Engineer: The target is a DUF2141 domain-containing protein from Undibacterium.

Target sequence: MKSKSLGKIIATAAAMLFIGVSASSQAADITVNVKNLRSPNGALMLALFNSGEGFLQSDKQFSAQIISAAQQPAVAVFKNVPAGRYAVTVFHDENGNGKMDKNLLGIPTERYGFSNNATGTMGPPSFEQAAFTLKDNQEITIQLQ

Starting minibinder sequence: MKKKIENMTEKELEELMEEAADFSTEEARELMKEVYEEGGPRGEEIAKRLFSYWLGYNMFYKQ

Analyst: Every structure and binding outcome here is a computer prediction, not a measurement.

Engineer: With the starting binder as our template, how do Y53->E and Y61->M, both in helix 4, affect recognition of the target?

Analyst: Predicted recognition suffers, so the template stays. E53 still lies against target M100 and L104, but brings a charge to nonpolar neighbours. M61 keeps target K99 and M100 while losing the tyrosine's hydrogen bond to D93 and its contact with M45, F91 and G98. Either edit could be responsible.

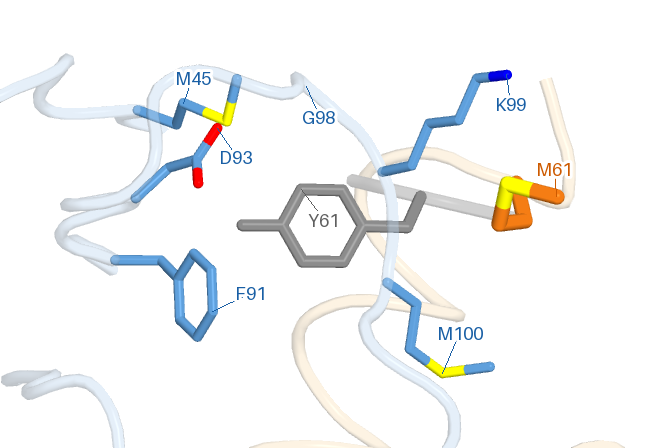
Binder edit Y61->M, with the old side chain in gray, the new one in orange and target residues, including F91, D93 and M100, in blue. Each close-up shows one of several predicted models, with close polar atoms joined by dashes; the text counts only contacts that most of the models share.

Engineer: Would swapping the template for a candidate with R29->L in helix 3 and G56->F in helix 4 improve our hit?

Analyst: No, a large predicted setback. The candidate has no reliable placement, so its contacts are unknown. Leucine cannot reproduce R29's side-chain hydrogen bonds to the backbone of target P124 and P125, and phenylalanine may crowd the spot where G56 grazes target F91 and M100.

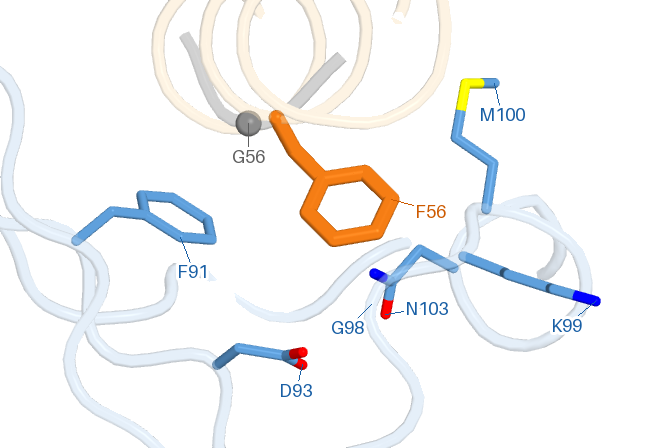
Binder edit G56->F near target F91, D93 and M100.

Engineer: What do G56->L and N58->Q in helix 4 do to binding?

Analyst: Decline, as predicted. Again the binding position is uncertain. Leucine adds bulk near target F91 and M100, while glutamine lengthens a residue whose backbone bonds to target S58. I cannot separate their effects.

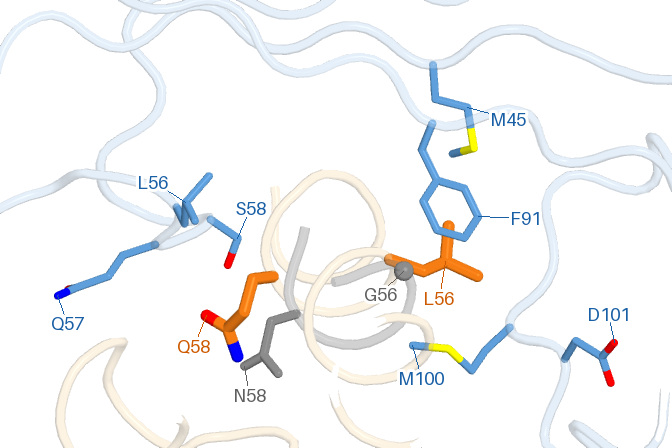
Binder edits G56->L and N58->Q near target S58, F91 and M100.

Engineer: Can you help me understand how R49->N and F51->M in helix 4 affect recognition?

Analyst: Predicted recognition improves, and this candidate becomes the template. R49 only brushes target T109, and N49 has no consistent partner. M51 keeps the phenylalanine's contacts with target Y112, F114, G123 and P124 and also reaches G120. A flexible side chain may fit this patch better than a rigid ring, though the credit belongs to the pair.

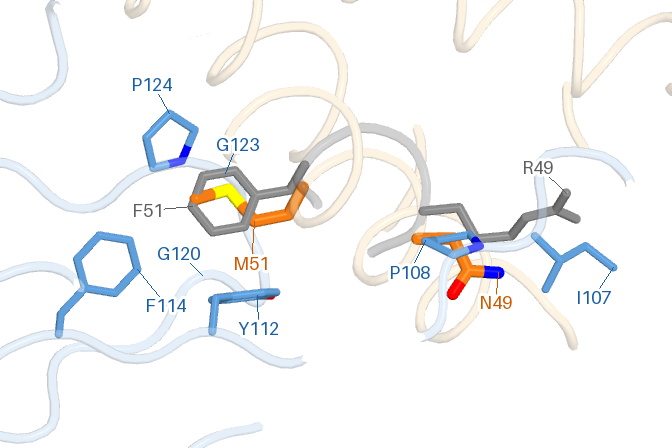
Binder edits F51->M and R49->N, with target Y112, F114, G120 and P124.

Engineer: Would adopting E14->R in helix 2 and Y61->I in helix 4 improve our hit?

Analyst: Yes, a predicted improvement, so both edits join the template. E14 simply rests against target L105, whereas arginine can donate a hydrogen bond to its backbone. I61 trades target G98 and K99 for L104 and keeps M100, a suitably nonpolar setting. Binder E10 and L13 also pick up target I107.

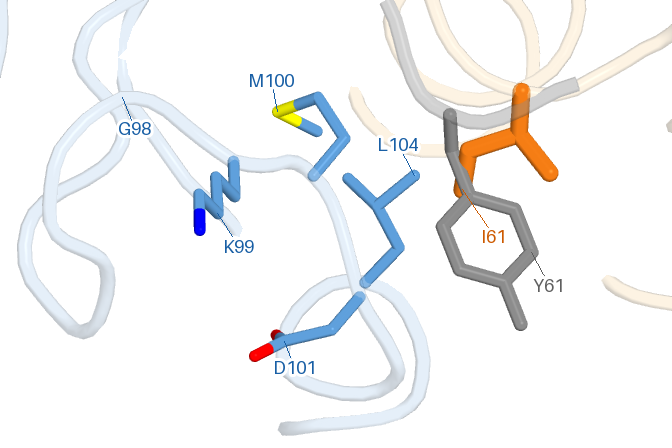
Binder edit Y61->I beside target K99, M100 and L104.

Engineer: Give me a verdict on the binding effect of K48->T and G56->L in helix 4.

Analyst: Decline, and a large one in the prediction. T48 loses the lysine's faint contact with target T109 and still skims Y112. L56 presses against target F91, which glycine only grazes. With the earlier candidates, this suggests there is little room at binder position 56.

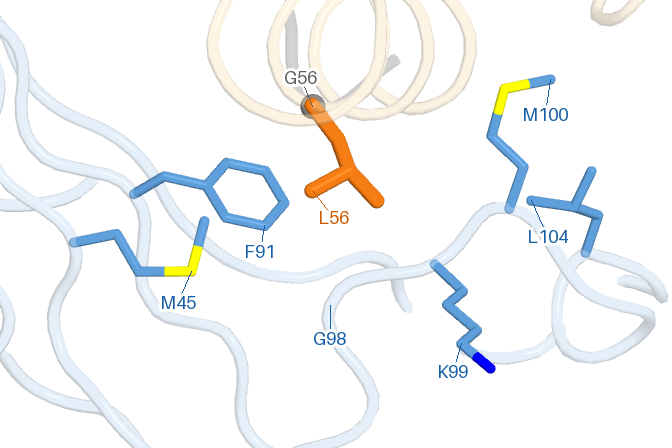
Binder edit G56->L beside target F91 and M100.

Engineer: How is recognition affected by R29->Y in helix 3 with L55->I in helix 4?

Analyst: Predicted recognition suffers badly, and the candidate cannot be placed with confidence. The edits remove the arginine that bonds to the backbone of target P124 and reshape the leucine nestled against target F91, Y112 and F114. Isoleucine branches closer to the backbone, which may suit that aromatic cluster poorly.

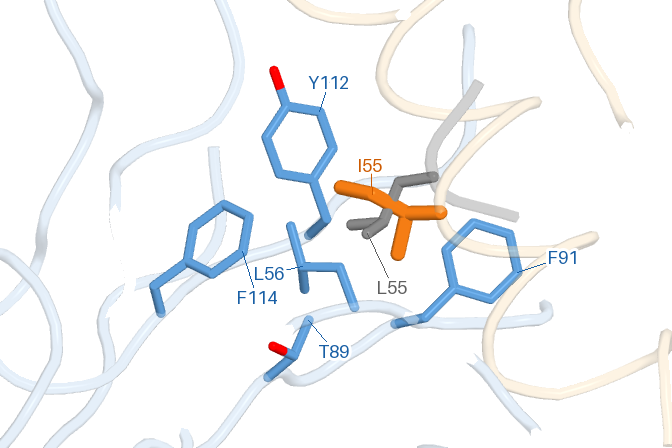
Binder edit L55->I among target F91, Y112 and F114.

Engineer: Would A28->Y in helix 3 and W54->Y in helix 4 give a better hit than the template?

Analyst: No, a large setback is expected. Y28 touches target P124, as the alanine does, but binder T25 loses that contact. W54 spans target L56 and P124, while Y54 holds neither steadily. The smaller ring may not bridge the gap, or the bulk at 28 may interfere.

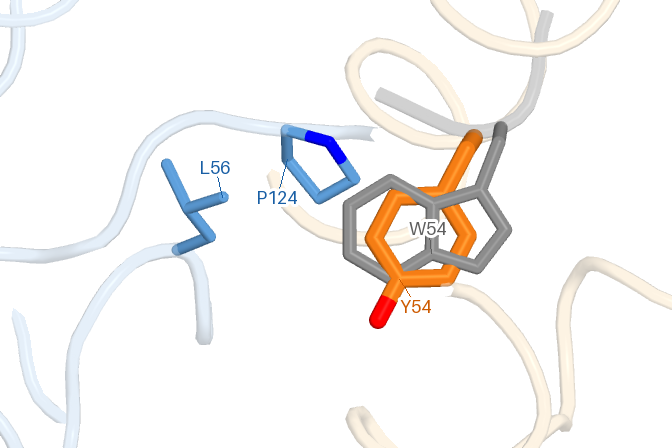
Binder edit W54->Y with target L56 and P124.

Engineer: A verdict on binding for E44->I and N58->D in helix 4?

Analyst: Decline, predicted to be steep. Position 44 skims target T121 either way. D58 turns a light touch on target L56 and S58 into hydrogen bonding with S58, which looks attractive. Elsewhere, though, the binder loses contacts with target I107 and G120, so the local gain may come at the expense of overall fit.

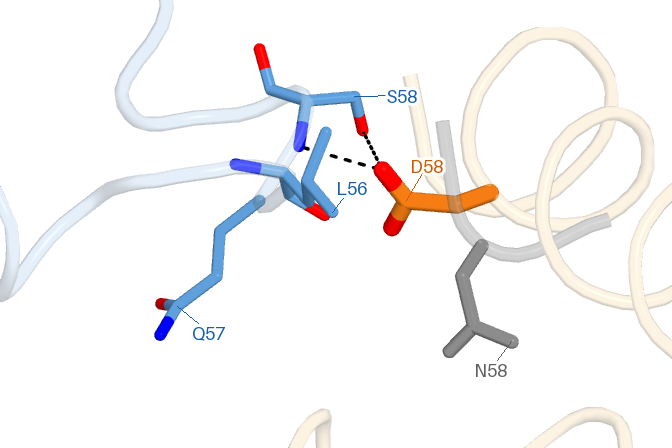
Binder edit N58->D beside target L56, Q57 and S58.

Engineer: What happens to recognition with G56->V and F60->L in helix 4?

Analyst: It suffers greatly in the prediction. V56 now contacts target F91, M100 and E110, while L60 keeps target F91 but exchanges M45 for G98. Binder N49 loses a hydrogen bond it makes to target T109 in the current template. Even valine may be too big at 56, although losing the ring at 60 could matter too.

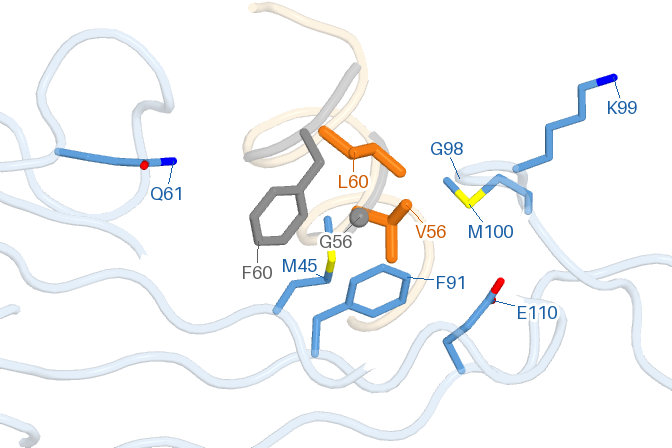
Binder edits F60->L and G56->V around target M45, F91 and M100.

Engineer: Would we improve the hit by taking K33->L in helix 3 and S52->F in helix 4?

Analyst: No, a major predicted setback. L33 lies against target M122, as the lysine does. F52 reaches target F91, M100 and L104, but forfeits the serine's hydrogen bond to the backbone of target E110. A small polar residue probably suits that spot better than a large ring.

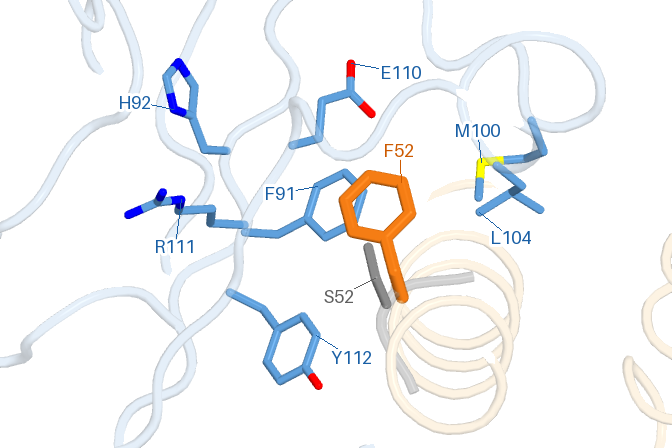
Binder edit S52->F among target F91, M100, E110 and Y112.

Engineer: Sum up binding for L13->F in helix 2 and E37->M in helix 3.

Analyst: Decline is the prediction. M37 makes firmer, nonpolar contact with target M122 than the glutamate does. However, F13 gives up the leucine's hold on target I107 and only brushes L104, and binder I61 loses target M100. Those losses may outweigh the gain.

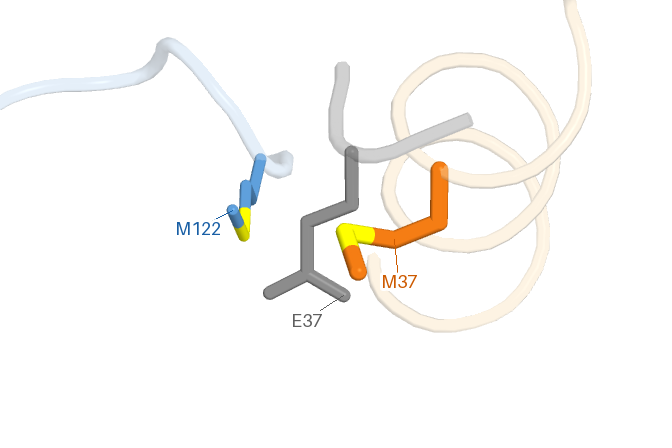
Binder edit E37->M next to target M122.

Engineer: How do M51->F and I61->Y, both restoring starting residues in helix 4, affect recognition?

Analyst: Predicted recognition suffers severely. F51 loses target G120. Y61 leaves target L104 and recovers contact with F91 and the hydrogen bond to D93, evidently without rescuing the candidate. This supports keeping M51 and I61 as a pair, without showing which matters more.

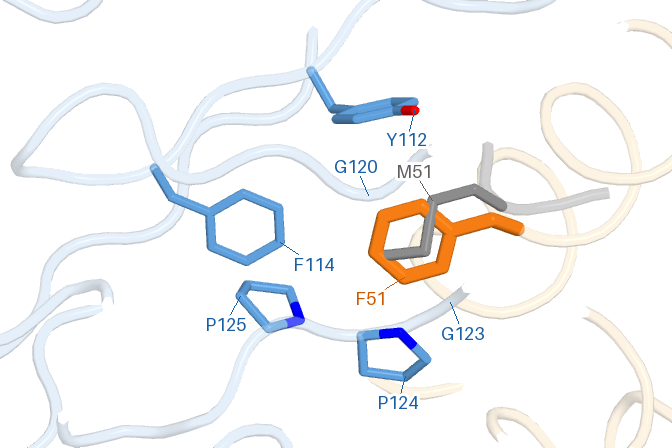
Binder edit M51->F with target Y112, F114, G120 and P124.

Engineer: Would replacing the template with the candidate carrying R14->E in helix 2 and N49->L in helix 4 improve our hit?

Analyst: No, a setback by prediction. E14 and binder E18 form salt bridges with target K102, but the arginine's bond to the backbone of target L105 disappears. L49 touches target L105 and T109, yet its side chain cannot hydrogen-bond to T109 as asparagine does. The new charge pairs do not seem to compensate.

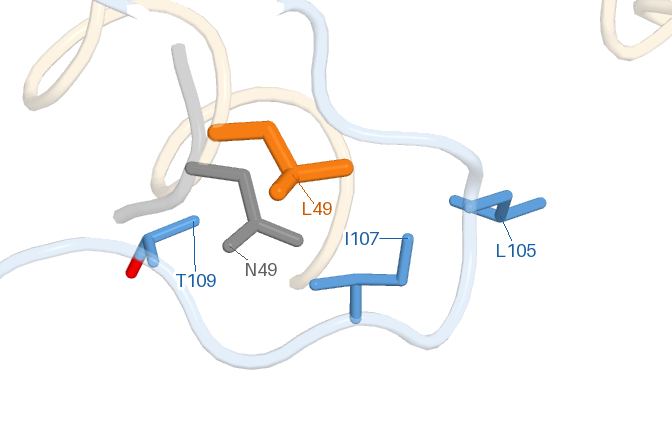
Binder edit N49->L near target L105, I107 and T109.

Engineer: Your verdict on binding for M17->I in helix 2 and R29->W in helix 3?

Analyst: Decline, a sharp predicted one, with no dependable binding position. M17 only skims target L104, I107 and T109, so I suspect the loss of R29's bond to the target P124 backbone. Leucine, tyrosine and tryptophan at 29 all leave the placement uncertain, though each comes with another edit.

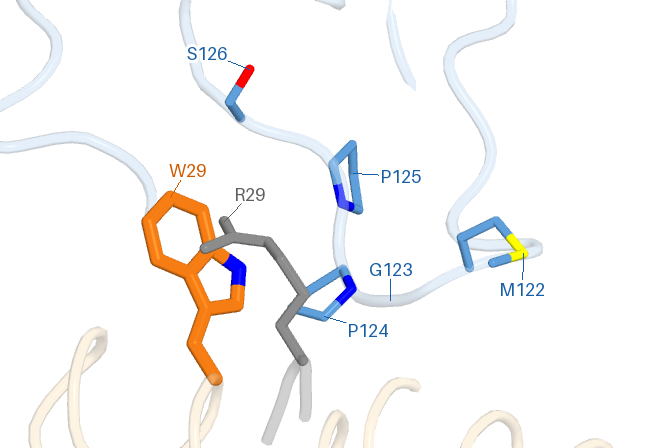
Binder edit R29->W beside target G123, P124 and P125.

Engineer: Help me understand recognition with R14->V in helix 2 and L55->V in helix 4.

Analyst: It is expected to suffer heavily. V14 touches target G106 but loses the bond to the L105 backbone. V55 only just reaches target F91, Y112 and F114, where leucine sits snugly. Together with the isoleucine candidate, this suggests that leucine's reach and shape both matter.

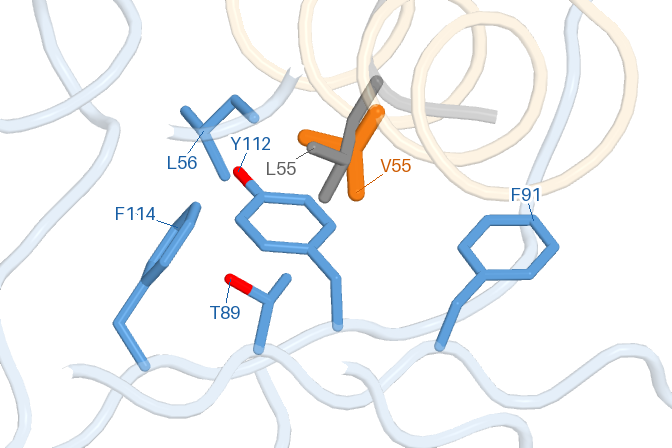
Binder edit L55->V facing target F91, Y112 and F114.

Engineer: Would a switch to M17->E and D22->E, both in helix 2, improve the hit?

Analyst: Yes, a predicted improvement, making this the new template. E17 drops the methionine's faint contacts with target L104, I107 and T109, and position 22 has no steady partner before or after. Binder E10 and L13 even lose target I107, so the contacts do not explain the gain. Glutamate favors helices more than aspartate does, which might help.

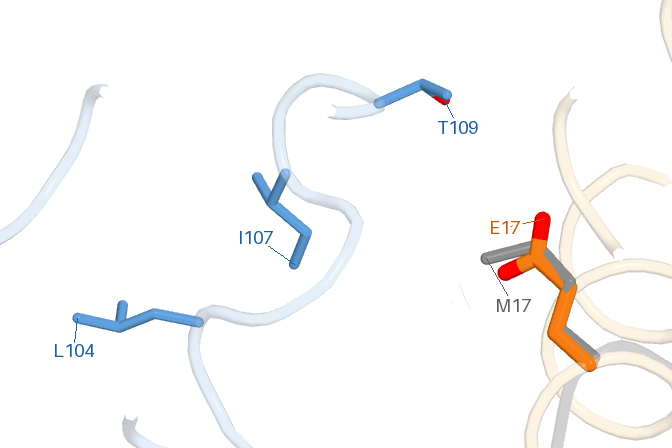
Binder edit M17->E near target L104, I107 and T109.

Engineer: How does binding respond to K33->N in helix 3 and N58->Q in helix 4?

Analyst: Decline, large in the prediction. The shorter N33 retains little of the lysine's contact with target M122. Q58 still bonds to target S58, but the template's backbone-to-backbone link is gone. Binder R14 also loses its bond to target L105, suggesting that the disturbance spreads.

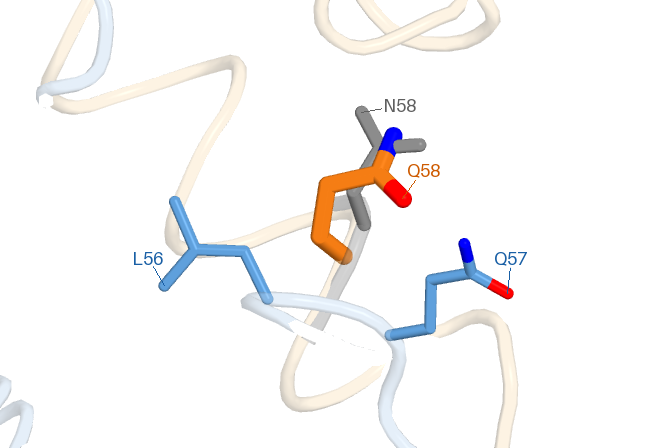
Binder edit N58->Q near target L56 and Q57.

Engineer: And what is the effect on recognition of A47->E with N58->Q in helix 4?

Analyst: Predicted recognition suffers. E47 settles against target T121, which alanine only brushes, and bonds to the backbone of target G123. But Q58 loses the hydrogen bond to target S58, binder A28 loses target P124, and binder M51 loses target G120. Every candidate replacing N58 fares worse, so asparagine may fit best, though no edit isolates it.

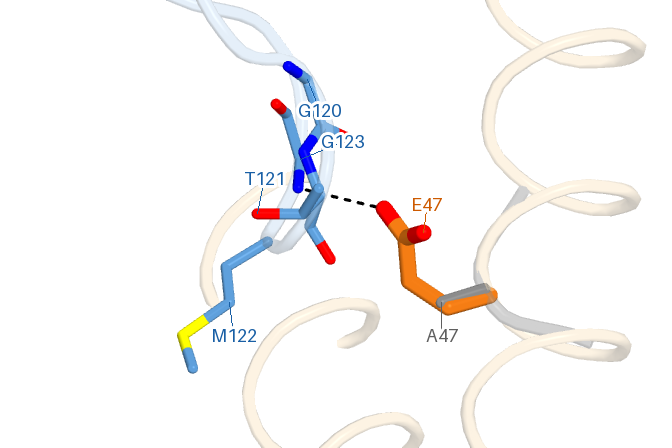
Binder edit A47->E beside target T121, M122 and G123.

Engineer: Which design comes out best overall?

Analyst: The template carrying E14->R, M17->E, D22->E, R49->N, F51->M and Y61->I. Its predicted binding is far better than the starting binder's, and its interface is modelled with confidence.

Final sequence: MKKKIENMTEKELRELEEEAAEFSTEEARELMKEVYEEGGPRGEEIAKNLMSYWLGYNMFIKQ

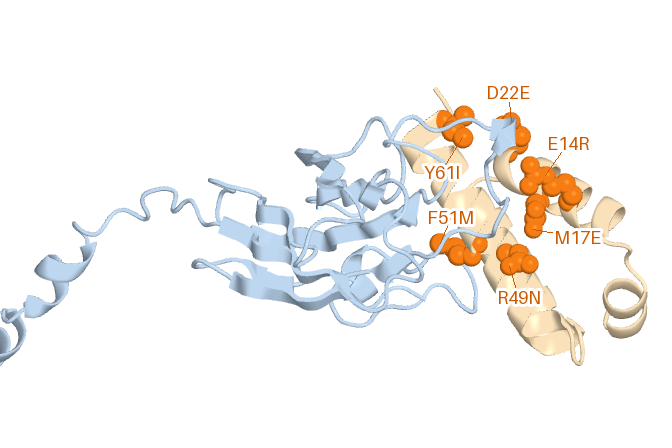
The whole final complex, with the target in pale blue, the binder in pale orange and side chains that differ from the start as orange spheres.

Engineer: What does this target want from a binder?

Analyst: The predictions favor well-fitted nonpolar side chains along binder helix 4. That means flexible M51 against target Y112, F114 and G120, broad W54 across target L56 and P124, and L55 against target F91 and Y112. Farther along, M59 meets target F49 and T89, F60 meets target M45 and F91, and I61 meets target M100.

Around that core, they favor hydrogen bonds, mostly to the target's backbone: binder R14 to target L105, R29 to target P124, S52 to target E110 and N58 to target S58, with N49 bonding to target T109. Binder K33 and Y36 supply long or aromatic side chains against target M122.

They disfavor replacing R29 or N58, growing G56 or S52, shortening or reshaping L55, and restoring both rings at binder positions 51 and 61. Since all edits come in pairs, these single-position preferences are inferences. Extra contacts alone are a poor guide, because several candidates gain them and still lose predicted binding.